A surface that mixes charge with greasy patches poses a chemical problem for a binder. Charged groups give up water when they are buried and need partners in return, while nonpolar patches need side chains of matching shape. The site here, on a Gp16 family phage-associated protein from Pseudomonadota, is such a surface: its helices and loops present arginines, acidic residues, aromatic rings and aliphatic side chains. The binder is a nanobody. All structures are models, and every verdict on whether an edit helps, hurts or leaves binding alone comes from computation rather than measurement.

Target sequence: MSALTKPIRSPEEVRADFERRGKTIRQFAREIGVSDRIVYEVLRGRFKGRRGQAHKAAVLLGLKDGVVEE

Starting nanobody: EVKLVESGGGLVQPGGSLRLSCAASGSTIRLLVMGWYRQTPGKQRDLVADIFDDGSTAYGDSVKGRFTISRDNTKNTVYLQMNSLKPEDTAVYYCYGLTDTGRDYWGQGTQVTVSS

Folding the sequences together gives this model.
């Protein structure tokens, strides 16, 4: 039941959106059920988001096109 | 606005030690992450170590066991204890900070040179 638009964003665009919405990395991580460190490292480009929590974070941040199951 | 100021760099012999410090000024902003990156000419900046406000740490593979990162949240200061220094540790070391909304800050860098 997920249909994803193709919203590939740069890390800078993601950070600007956090500022605009007044949302923190910690709040986002808790909302999606991943660690703060994973979200941070995905935003810094240290993980490609190929599996697990890194994949989930990258897709939900809009950095990667993909499907997050469950 | 956050400003990061490094200190403690210098020239040291192989096998020696240095301690780097970095203080964040203008610090009404809580920093989620503080840390250190290093860069040699012609290469990208590489993670040396970082530490979250809860004390969790990460290290680059080449420094594990030799370097120790710590922070003092009351002073918004991060420290890097560098032991058993090798010539390949020669680089400019940059302090790094990340706010809880994802905005990052970099220091101007401090030179560390390891040579006989």
């Amino acid at each position: 039941m997920s249909a994803l638009t193709k919203p590939i964003r740069s890390p800078e665009e993601v950070r600007a959106d956090f500022e605009r919405r007044g949302k923190t990395i910690r709040q986002f991580a808790r909302e999606i059920g991943v660690s703060d460190r994973i979200v941070y490292e995905v935003l810094r480009g240290r993980f490609k988001g190929r599996r697990g929590q890194a994949h989930k974070a990258a897709v939900l941040l809009g950095l990667k096109d993909g499907v997050v199951e469950e | 606005e956050v400003k990061l100021v490094e200190s403690g760099g210098g020239l040291v012999q192989p096998g020696g030690s240095l301690r780097l410090s970095c203080a964040a000024s203008g610090s009404t902003i809580r920093l989620l992450v503080m840390g250190w990156y290093r860069q040699t000419p012609g290469k990208q900046r590489d993670l040396v170590a970082d530490i979250f406000d809860d004390g969790s740490t990460a290290y680059g593979d080449s420094v594990k066991g030799r370097f120790t990162i710590s922070r003092d949240n009351t002073k918004n200061t991060v420290y890097l204890q560098m032991n058993s220094l090798k010539p390949e540790d020669t680089a400019v070391y940059y302090c790094y900070g990340l706010t809880d909304t994802g905005r990052d800050y970099w220091g101007q860098g401090t030179q560390v040179t390891v040579s006989s």

Residues are numbered sequentially along each chain, not by an antibody scheme. In the starting model, the binder's Val33, Phe52, Tyr96 and Leu98 gather around the target's Tyr40. The binder's Asp50, Asp53 and Asp104 form salt bridges with the target's Arg37, Arg26 and Arg44, respectively. Each candidate is made from the current lead, initially this starting design, and compared with it.

The first candidate carries Phe52Leu in CDR2, where the phenylalanine lies against Asp36, Arg37 and Tyr40 on a target helix. The edit is predicted to stabilize the complex, and this becomes the current lead. Leucine touches the same residues, so the contacts do not explain the gain, though a smaller, branched side chain may fit more easily than a flat ring.

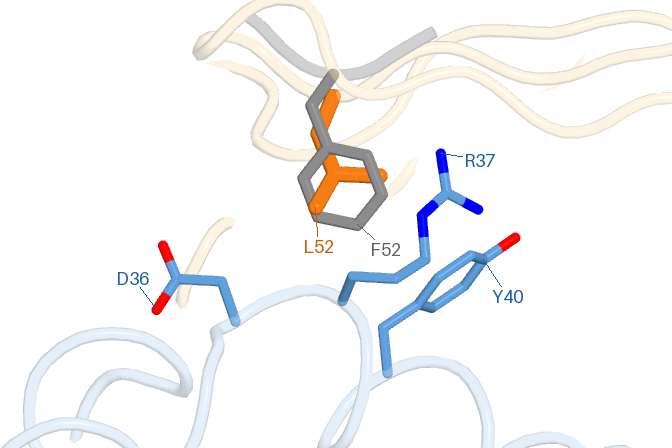
Phe52Leu beside the target's Asp36, Arg37 and Tyr40, with the old side chain in gray, the new one in orange and target residues in blue. Only one of the repeated predictions is pictured each time, with dashes for its possible hydrogen bonds; the description keeps to bonds found in a majority of the models.

Leu98Met and Gly102Ala come together in CDR3. The leucine rests on the target's Tyr40, while the glycine only grazes its Arg15 and Ile25. Predicted affinity is higher, and both edits are kept. Methionine reaches the target's Arg44 as well as Tyr40, and alanine settles against Arg15 and Phe18. The binder's Asp50 also gains a salt bridge to the target's Arg46. Fuller nonpolar packing is a plausible cause, but neither edit can be credited alone.

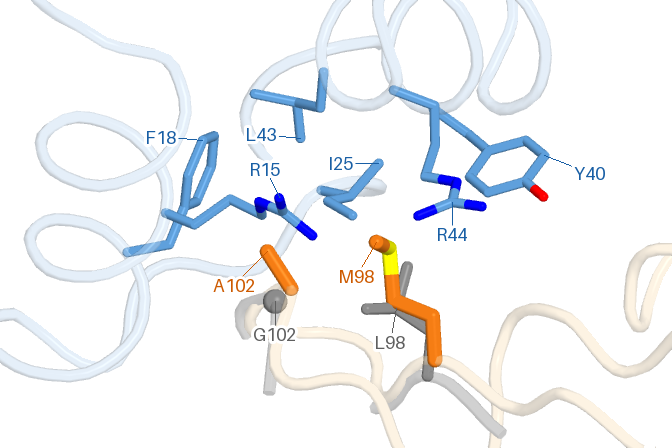
Leu98Met and Gly102Ala with the target's Arg15, Phe18, Ile25, Tyr40, Leu43 and Arg44.

Arg30Ser changes a CDR1 residue that starts out near the target's Arg26 but has no steady contact in the current lead. Predicted binding is about the same, so the lead stands. Serine finds no partner either, and any repulsion between the arginines seems to matter little.

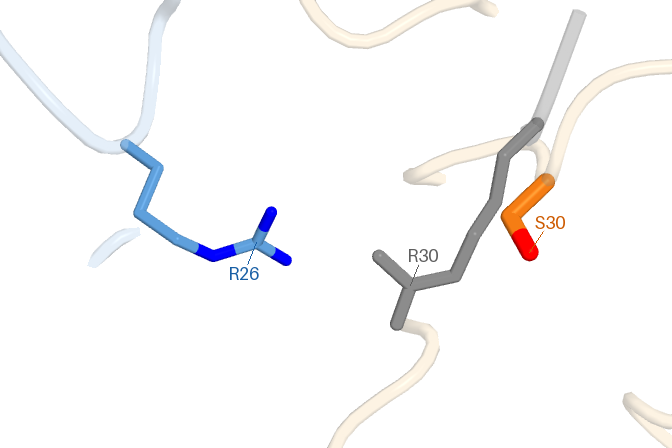
Arg30Ser and the target's Arg26.

The next candidate combines Arg30Ser with Asp54Ser in CDR2, whose aspartate sits near the like charge of the target's Asp36. Predicted affinity is again essentially unchanged, and neither edit is kept. The serines make no lasting contact. Removing a nearby like charge need not pay, perhaps because water already screens it.

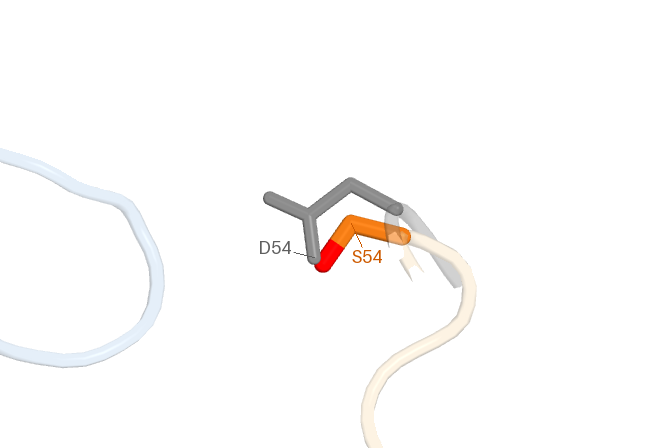
Asp54Ser, with no target residue close enough to be drawn.

Ala102Leu enlarges the CDR3 side chain that rests on the target's Arg15 and Phe18. This candidate is predicted to bind worse, and alanine stays. Leucine adds contact with the target's Ile25 and Leu43 and a backbone hydrogen bond to Arg15, but the binder's Asp50 and Tyr96 stop packing against the target's Tyr40. The extra bulk may shift the nanobody, trading contacts elsewhere for local ones.

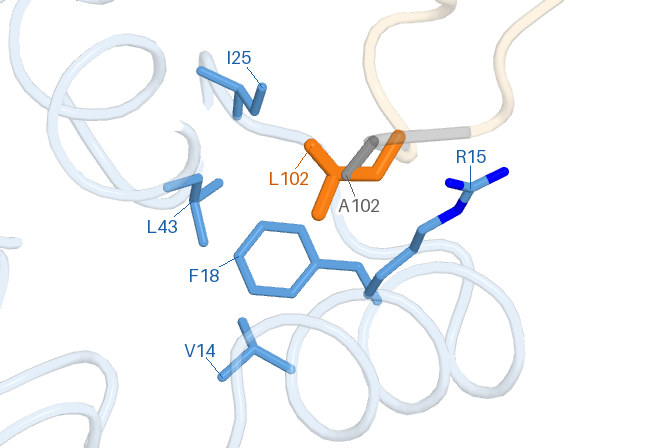
Ala102Leu among the target's Val14, Arg15, Phe18, Ile25 and Leu43.

Asp50Trp replaces a CDR2 aspartate that forms salt bridges with the target's Arg37 and Arg46, and both hydrogen-bonds to and packs against Tyr40. Predicted affinity is far lower, and the edit is dropped. Tryptophan lies against the target's Tyr40 and Glu41, but the salt bridges vanish, as do the hydrogen bonds from the binder's Ser56 to the target's Arg37. A bulky neutral ring appears a poor substitute for a carboxylate among arginines.

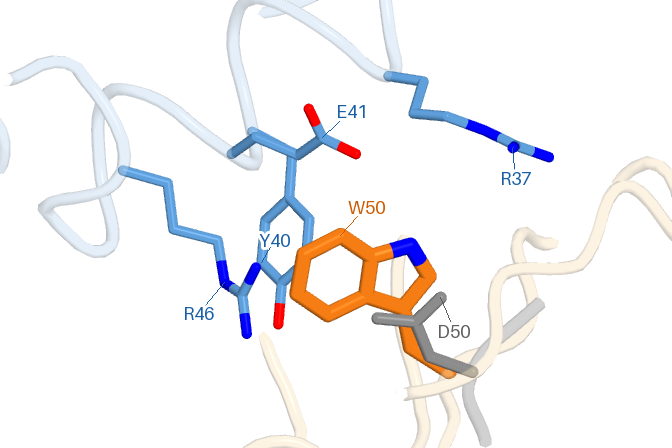
Asp50Trp with the target's Arg37, Tyr40, Glu41 and Arg46.

Thr28Ser in CDR1 is paired with Thr99Ser in CDR3. The first threonine has no steady target contact, and the second just brushes the target's Ile25. The complex is predicted to be about as stable as before, and the current lead remains. The serines behave like the threonines, suggesting that the lost methyl groups do little at the interface.

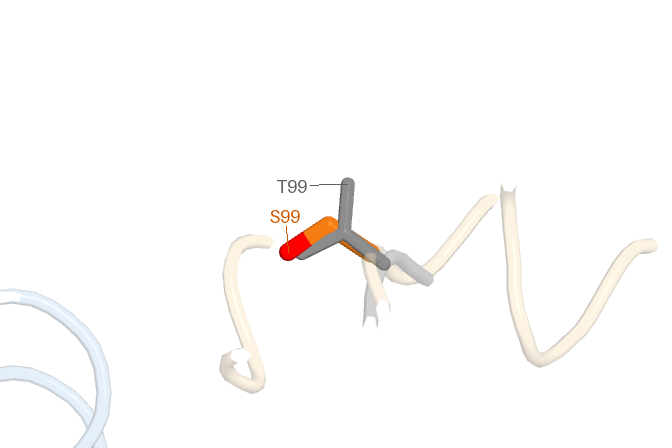
Thr99Ser, with no target residue near enough to be shown.

Asp50Glu lengthens the acid that engages the target's Arg37, Tyr40 and Arg46. Predicted affinity holds level, so aspartate is retained. Glutamate keeps the Tyr40 and Arg46 contacts, exchanges Arg37 for Arg44 and comes near the target's acidic Glu41, while the binder's Asp104 loses its bridge to Arg44. Set beside the tryptophan result, this suggests that negative charge matters here more than the exact arginine partner.

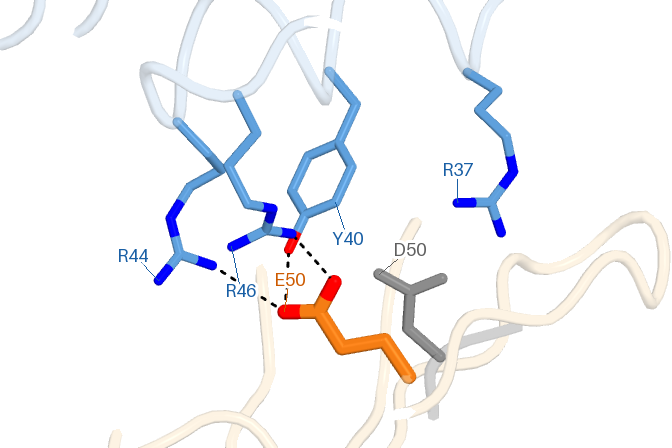
Asp50Glu with the target's Arg37, Tyr40, Arg44 and Arg46.

Two CDR1 edits follow, Thr28Ser and Leu32Phe. The threonine has no stable partner, and the leucine touches the target's Ile25. This candidate is predicted to bind better and becomes the current lead with both edits. Neither new residue contacts the target steadily. Elsewhere, the binder's framework Tyr37 meets the target's Arg44, and its Thr101 gains a backbone hydrogen bond with the target's Glu19, although some contacts with Tyr40 are lost. The effect may be indirect, through loop shape. The earlier neutral pair containing Thr28Ser hints at position 32 as the cause, without isolating it.

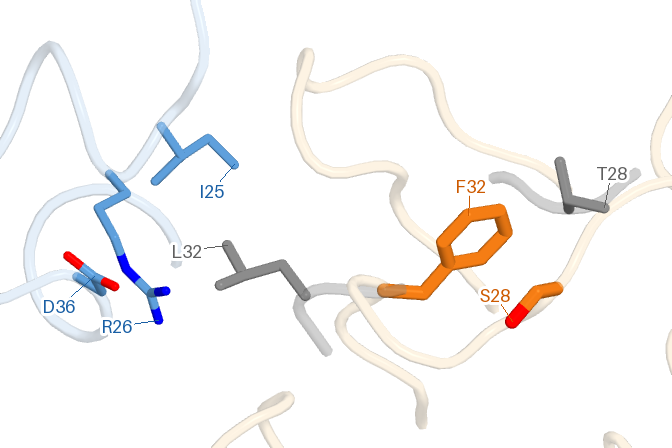
Leu32Phe and Thr28Ser, shown with the target's Ile25, Arg26 and Asp36.

Ser56Tyr alters a CDR2 residue that makes a backbone hydrogen bond to the target's Arg37. The edit is predicted to destabilize the complex greatly and is discarded. Tyrosine leans on Arg37, but the hydrogen bond is gone, and the binder's Tyr37 and Tyr96 lose their packing on the target's Arg44 and Tyr40, respectively. The new packing apparently cannot make up for these losses.

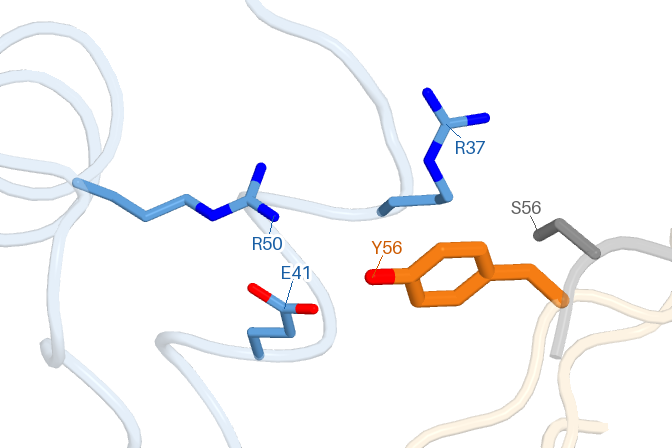
Ser56Tyr near the target's Arg37, Glu41 and Arg50.

Arg103Ile swaps out a CDR3 arginine that lies along the target's Glu19 and forms a salt bridge with it. Predicted affinity is lower, so arginine stays. Isoleucine preserves the packing but cannot pair with the charge. That probably accounts for the loss, even though the binder's Thr101 picks up a hydrogen bond to the same glutamate.

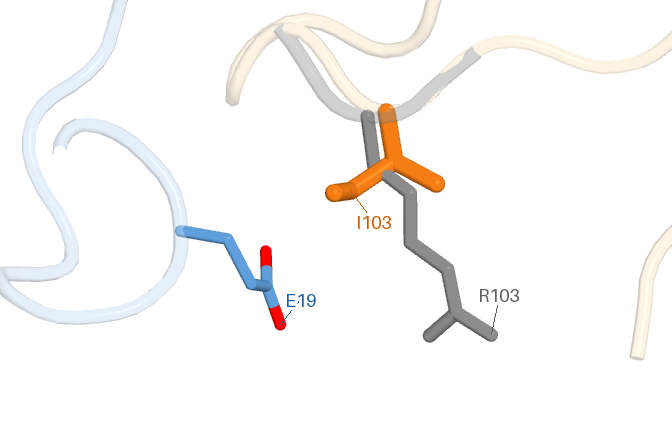
Arg103Ile beside the target's Glu19.

Ser56Phe returns to the serine with the backbone hydrogen bond to the target's Arg37. Predicted binding is comparable to that of the current lead, which stays in place. Phenylalanine packs against Arg37 and keeps the hydrogen bond. Since it differs from tyrosine only by a hydroxyl, ring size alone cannot explain the tyrosine result; survival of the backbone bond may be the distinction.

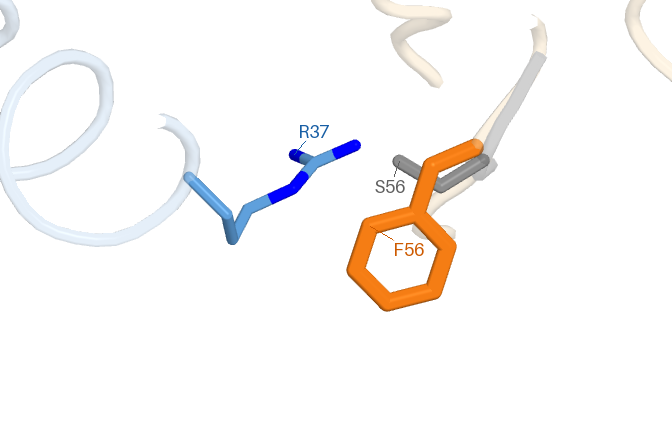
Ser56Phe beside the target's Arg37.

Leu52Met and Met98Val are tried together. In the current lead, Leu52 touches the target's Arg37, and Met98 spans its Ile25, Tyr40, Leu43 and Arg44. This candidate is predicted to bind far worse, and both edits are dropped. Met52 touches Asp36 and Arg37, but Val98 reaches only Tyr40, and the binder's Thr101 loses its backbone bond to the target's Glu19. The short valine leaving a nonpolar patch unfilled is the likelier cause, though the pair cannot be separated.

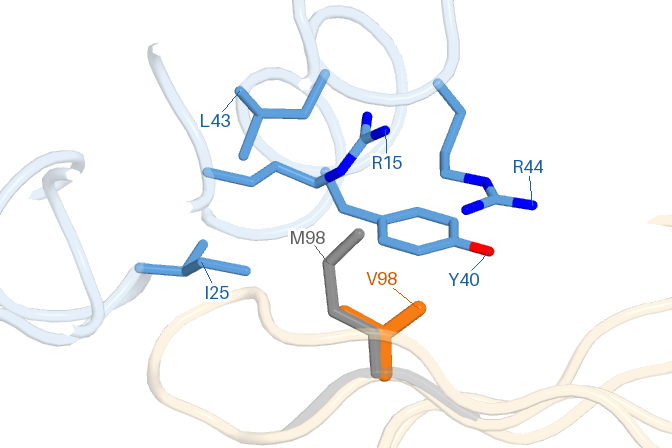
Met98Val with the target's Arg15, Ile25, Tyr40, Leu43 and Arg44.

Phe32Trp enlarges a CDR1 ring that has no steady contact with the target. Predicted affinity is higher, and this candidate becomes the current lead. Tryptophan makes no steady contact either, so the contacts offer no explanation. The larger ring might brace the binder's own loops, but that is conjecture.

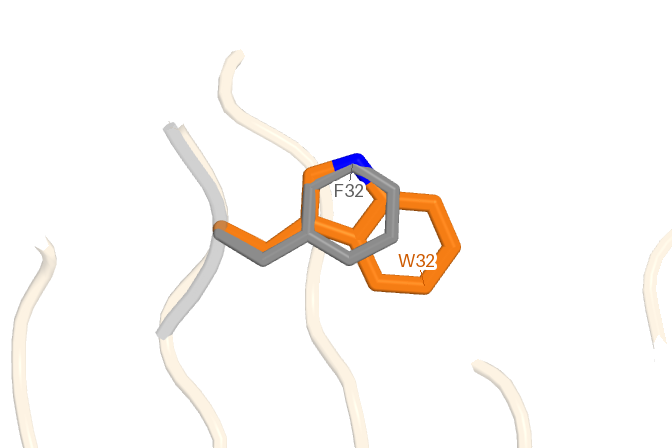
Phe32Trp, with no target residue within drawing range.

Asp50Thr is combined with Thr101Glu. The aspartate pairs with the target's Arg37 and Arg46 and rests on Tyr40. The threonine, in CDR3, hydrogen-bonds to the target's Glu19 and nestles against the loop formed by Gly22, Lys23 and Thr24. The pair is predicted to destabilize the complex severely and is set aside. No reliable pose emerges, so new contacts cannot be described. Losing the acid among the arginines could be responsible, as could placing an acid beside Glu19, or both.

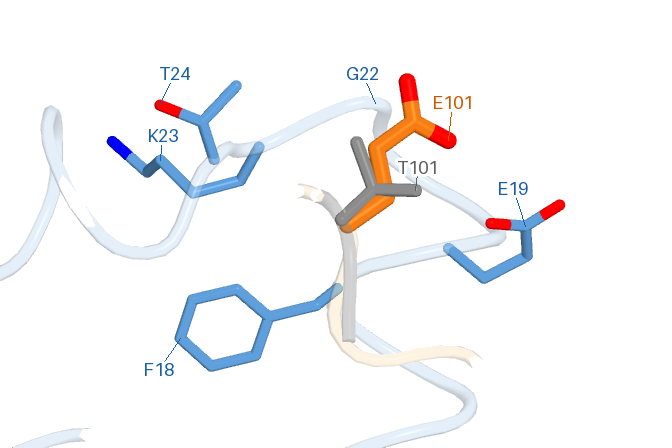
Thr101Glu, laid onto the earlier design's pose, with the target's Phe18, Glu19, Gly22, Lys23 and Thr24.

Ser56Arg puts a positive charge on the residue whose backbone hydrogen bond holds the target's Arg37. The candidate is predicted to bind worse, and serine is kept. Arginine forms a salt bridge with the target's Asp36, but also approaches the like charge of Arg26 and loses the backbone bond. As with tyrosine, loss of that bond accompanies lower predicted affinity, and repulsion may add to the cost.

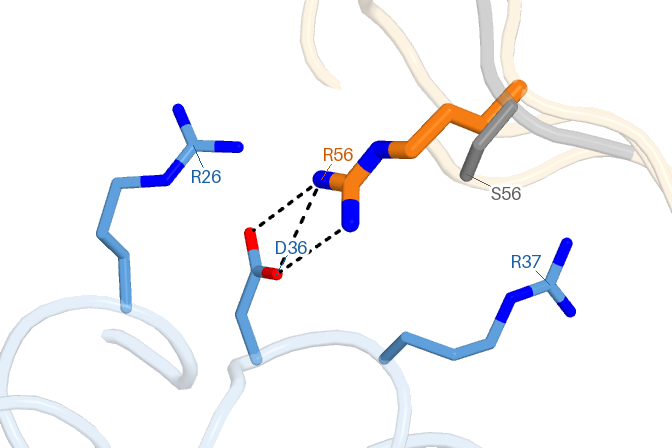
Ser56Arg among the target's Arg26, Asp36 and Arg37.

Val33Ala trims a CDR1 side chain that rests on the target's Tyr40. Predicted affinity is much the same, and valine is retained. Alanine still reaches the ring, and the binder's Leu52 gains contact with it, while Asp50 loses its bridge to the target's Arg46. These shifts may roughly cancel.

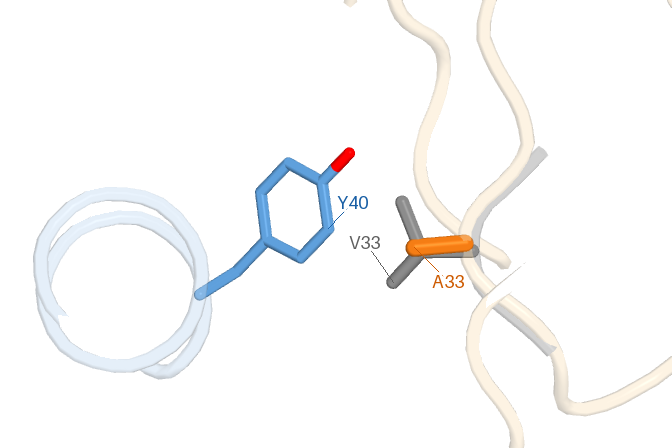
Val33Ala against the target's Tyr40.

The best design overall is the lead established by Phe32Trp. Relative to the start, it carries Thr28Ser, Leu32Trp, Phe52Leu, Leu98Met and Gly102Ala. It is predicted to bind far better than the starting nanobody, and its interface is modelled with confidence.

Final nanobody: EVKLVESGGGLVQPGGSLRLSCAASGSSIRLWVMGWYRQTPGKQRDLVADILDDGSTAYGDSVKGRFTISRDNTKNTVYLQMNSLKPEDTAVYYCYGMTDTARDYWGQGTQVTVSS

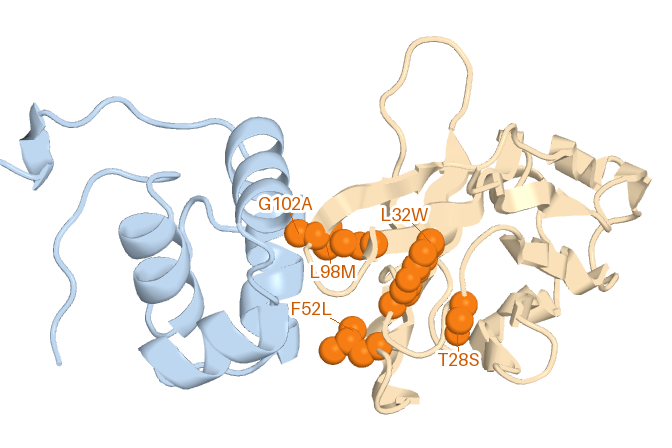
The whole final complex, with the target in pale blue, the binder in pale orange and the side chains that differ from the start as orange spheres.

Against this target, the predictions favor nonpolar side chains of fitting size, flanked by complementary charges. At binder position 98, they favor a long, flexible methionine that spans the target's Arg15, Ile25, Tyr40, Leu43 and Arg44. At 102, a small alanine suits the surface formed by Arg15, Phe18 and Ile25. Leucine is preferred to phenylalanine at 52, and either valine or alanine at 33 serves against Tyr40. A large aromatic residue is favored at 32, for reasons the contacts do not reveal.

Among the polar positions, the predictions favor an acid at binder position 50, facing the target's arginines, and arginine at 103, facing its Glu19. Position 56 does best with residues that preserve the backbone hydrogen bond to the target's Arg37. The final model also has the binder's Asp53 and Asp104 paired with the target's Arg26 and Arg15, Asp100 bonded to the backbone of Ile25, and Thr101 against Glu19 and the adjoining loop, though none of these is tested alone.

The predictions argue against tryptophan at 50, tyrosine or arginine at 56, leucine at 102 and isoleucine at 103. Valine at 98, threonine at 50 and glutamate at 101 are also suspect, though each is seen only alongside another edit. Above all, they disfavor gaining local contacts at the expense of the salt bridges, backbone hydrogen bonds and packing already in place.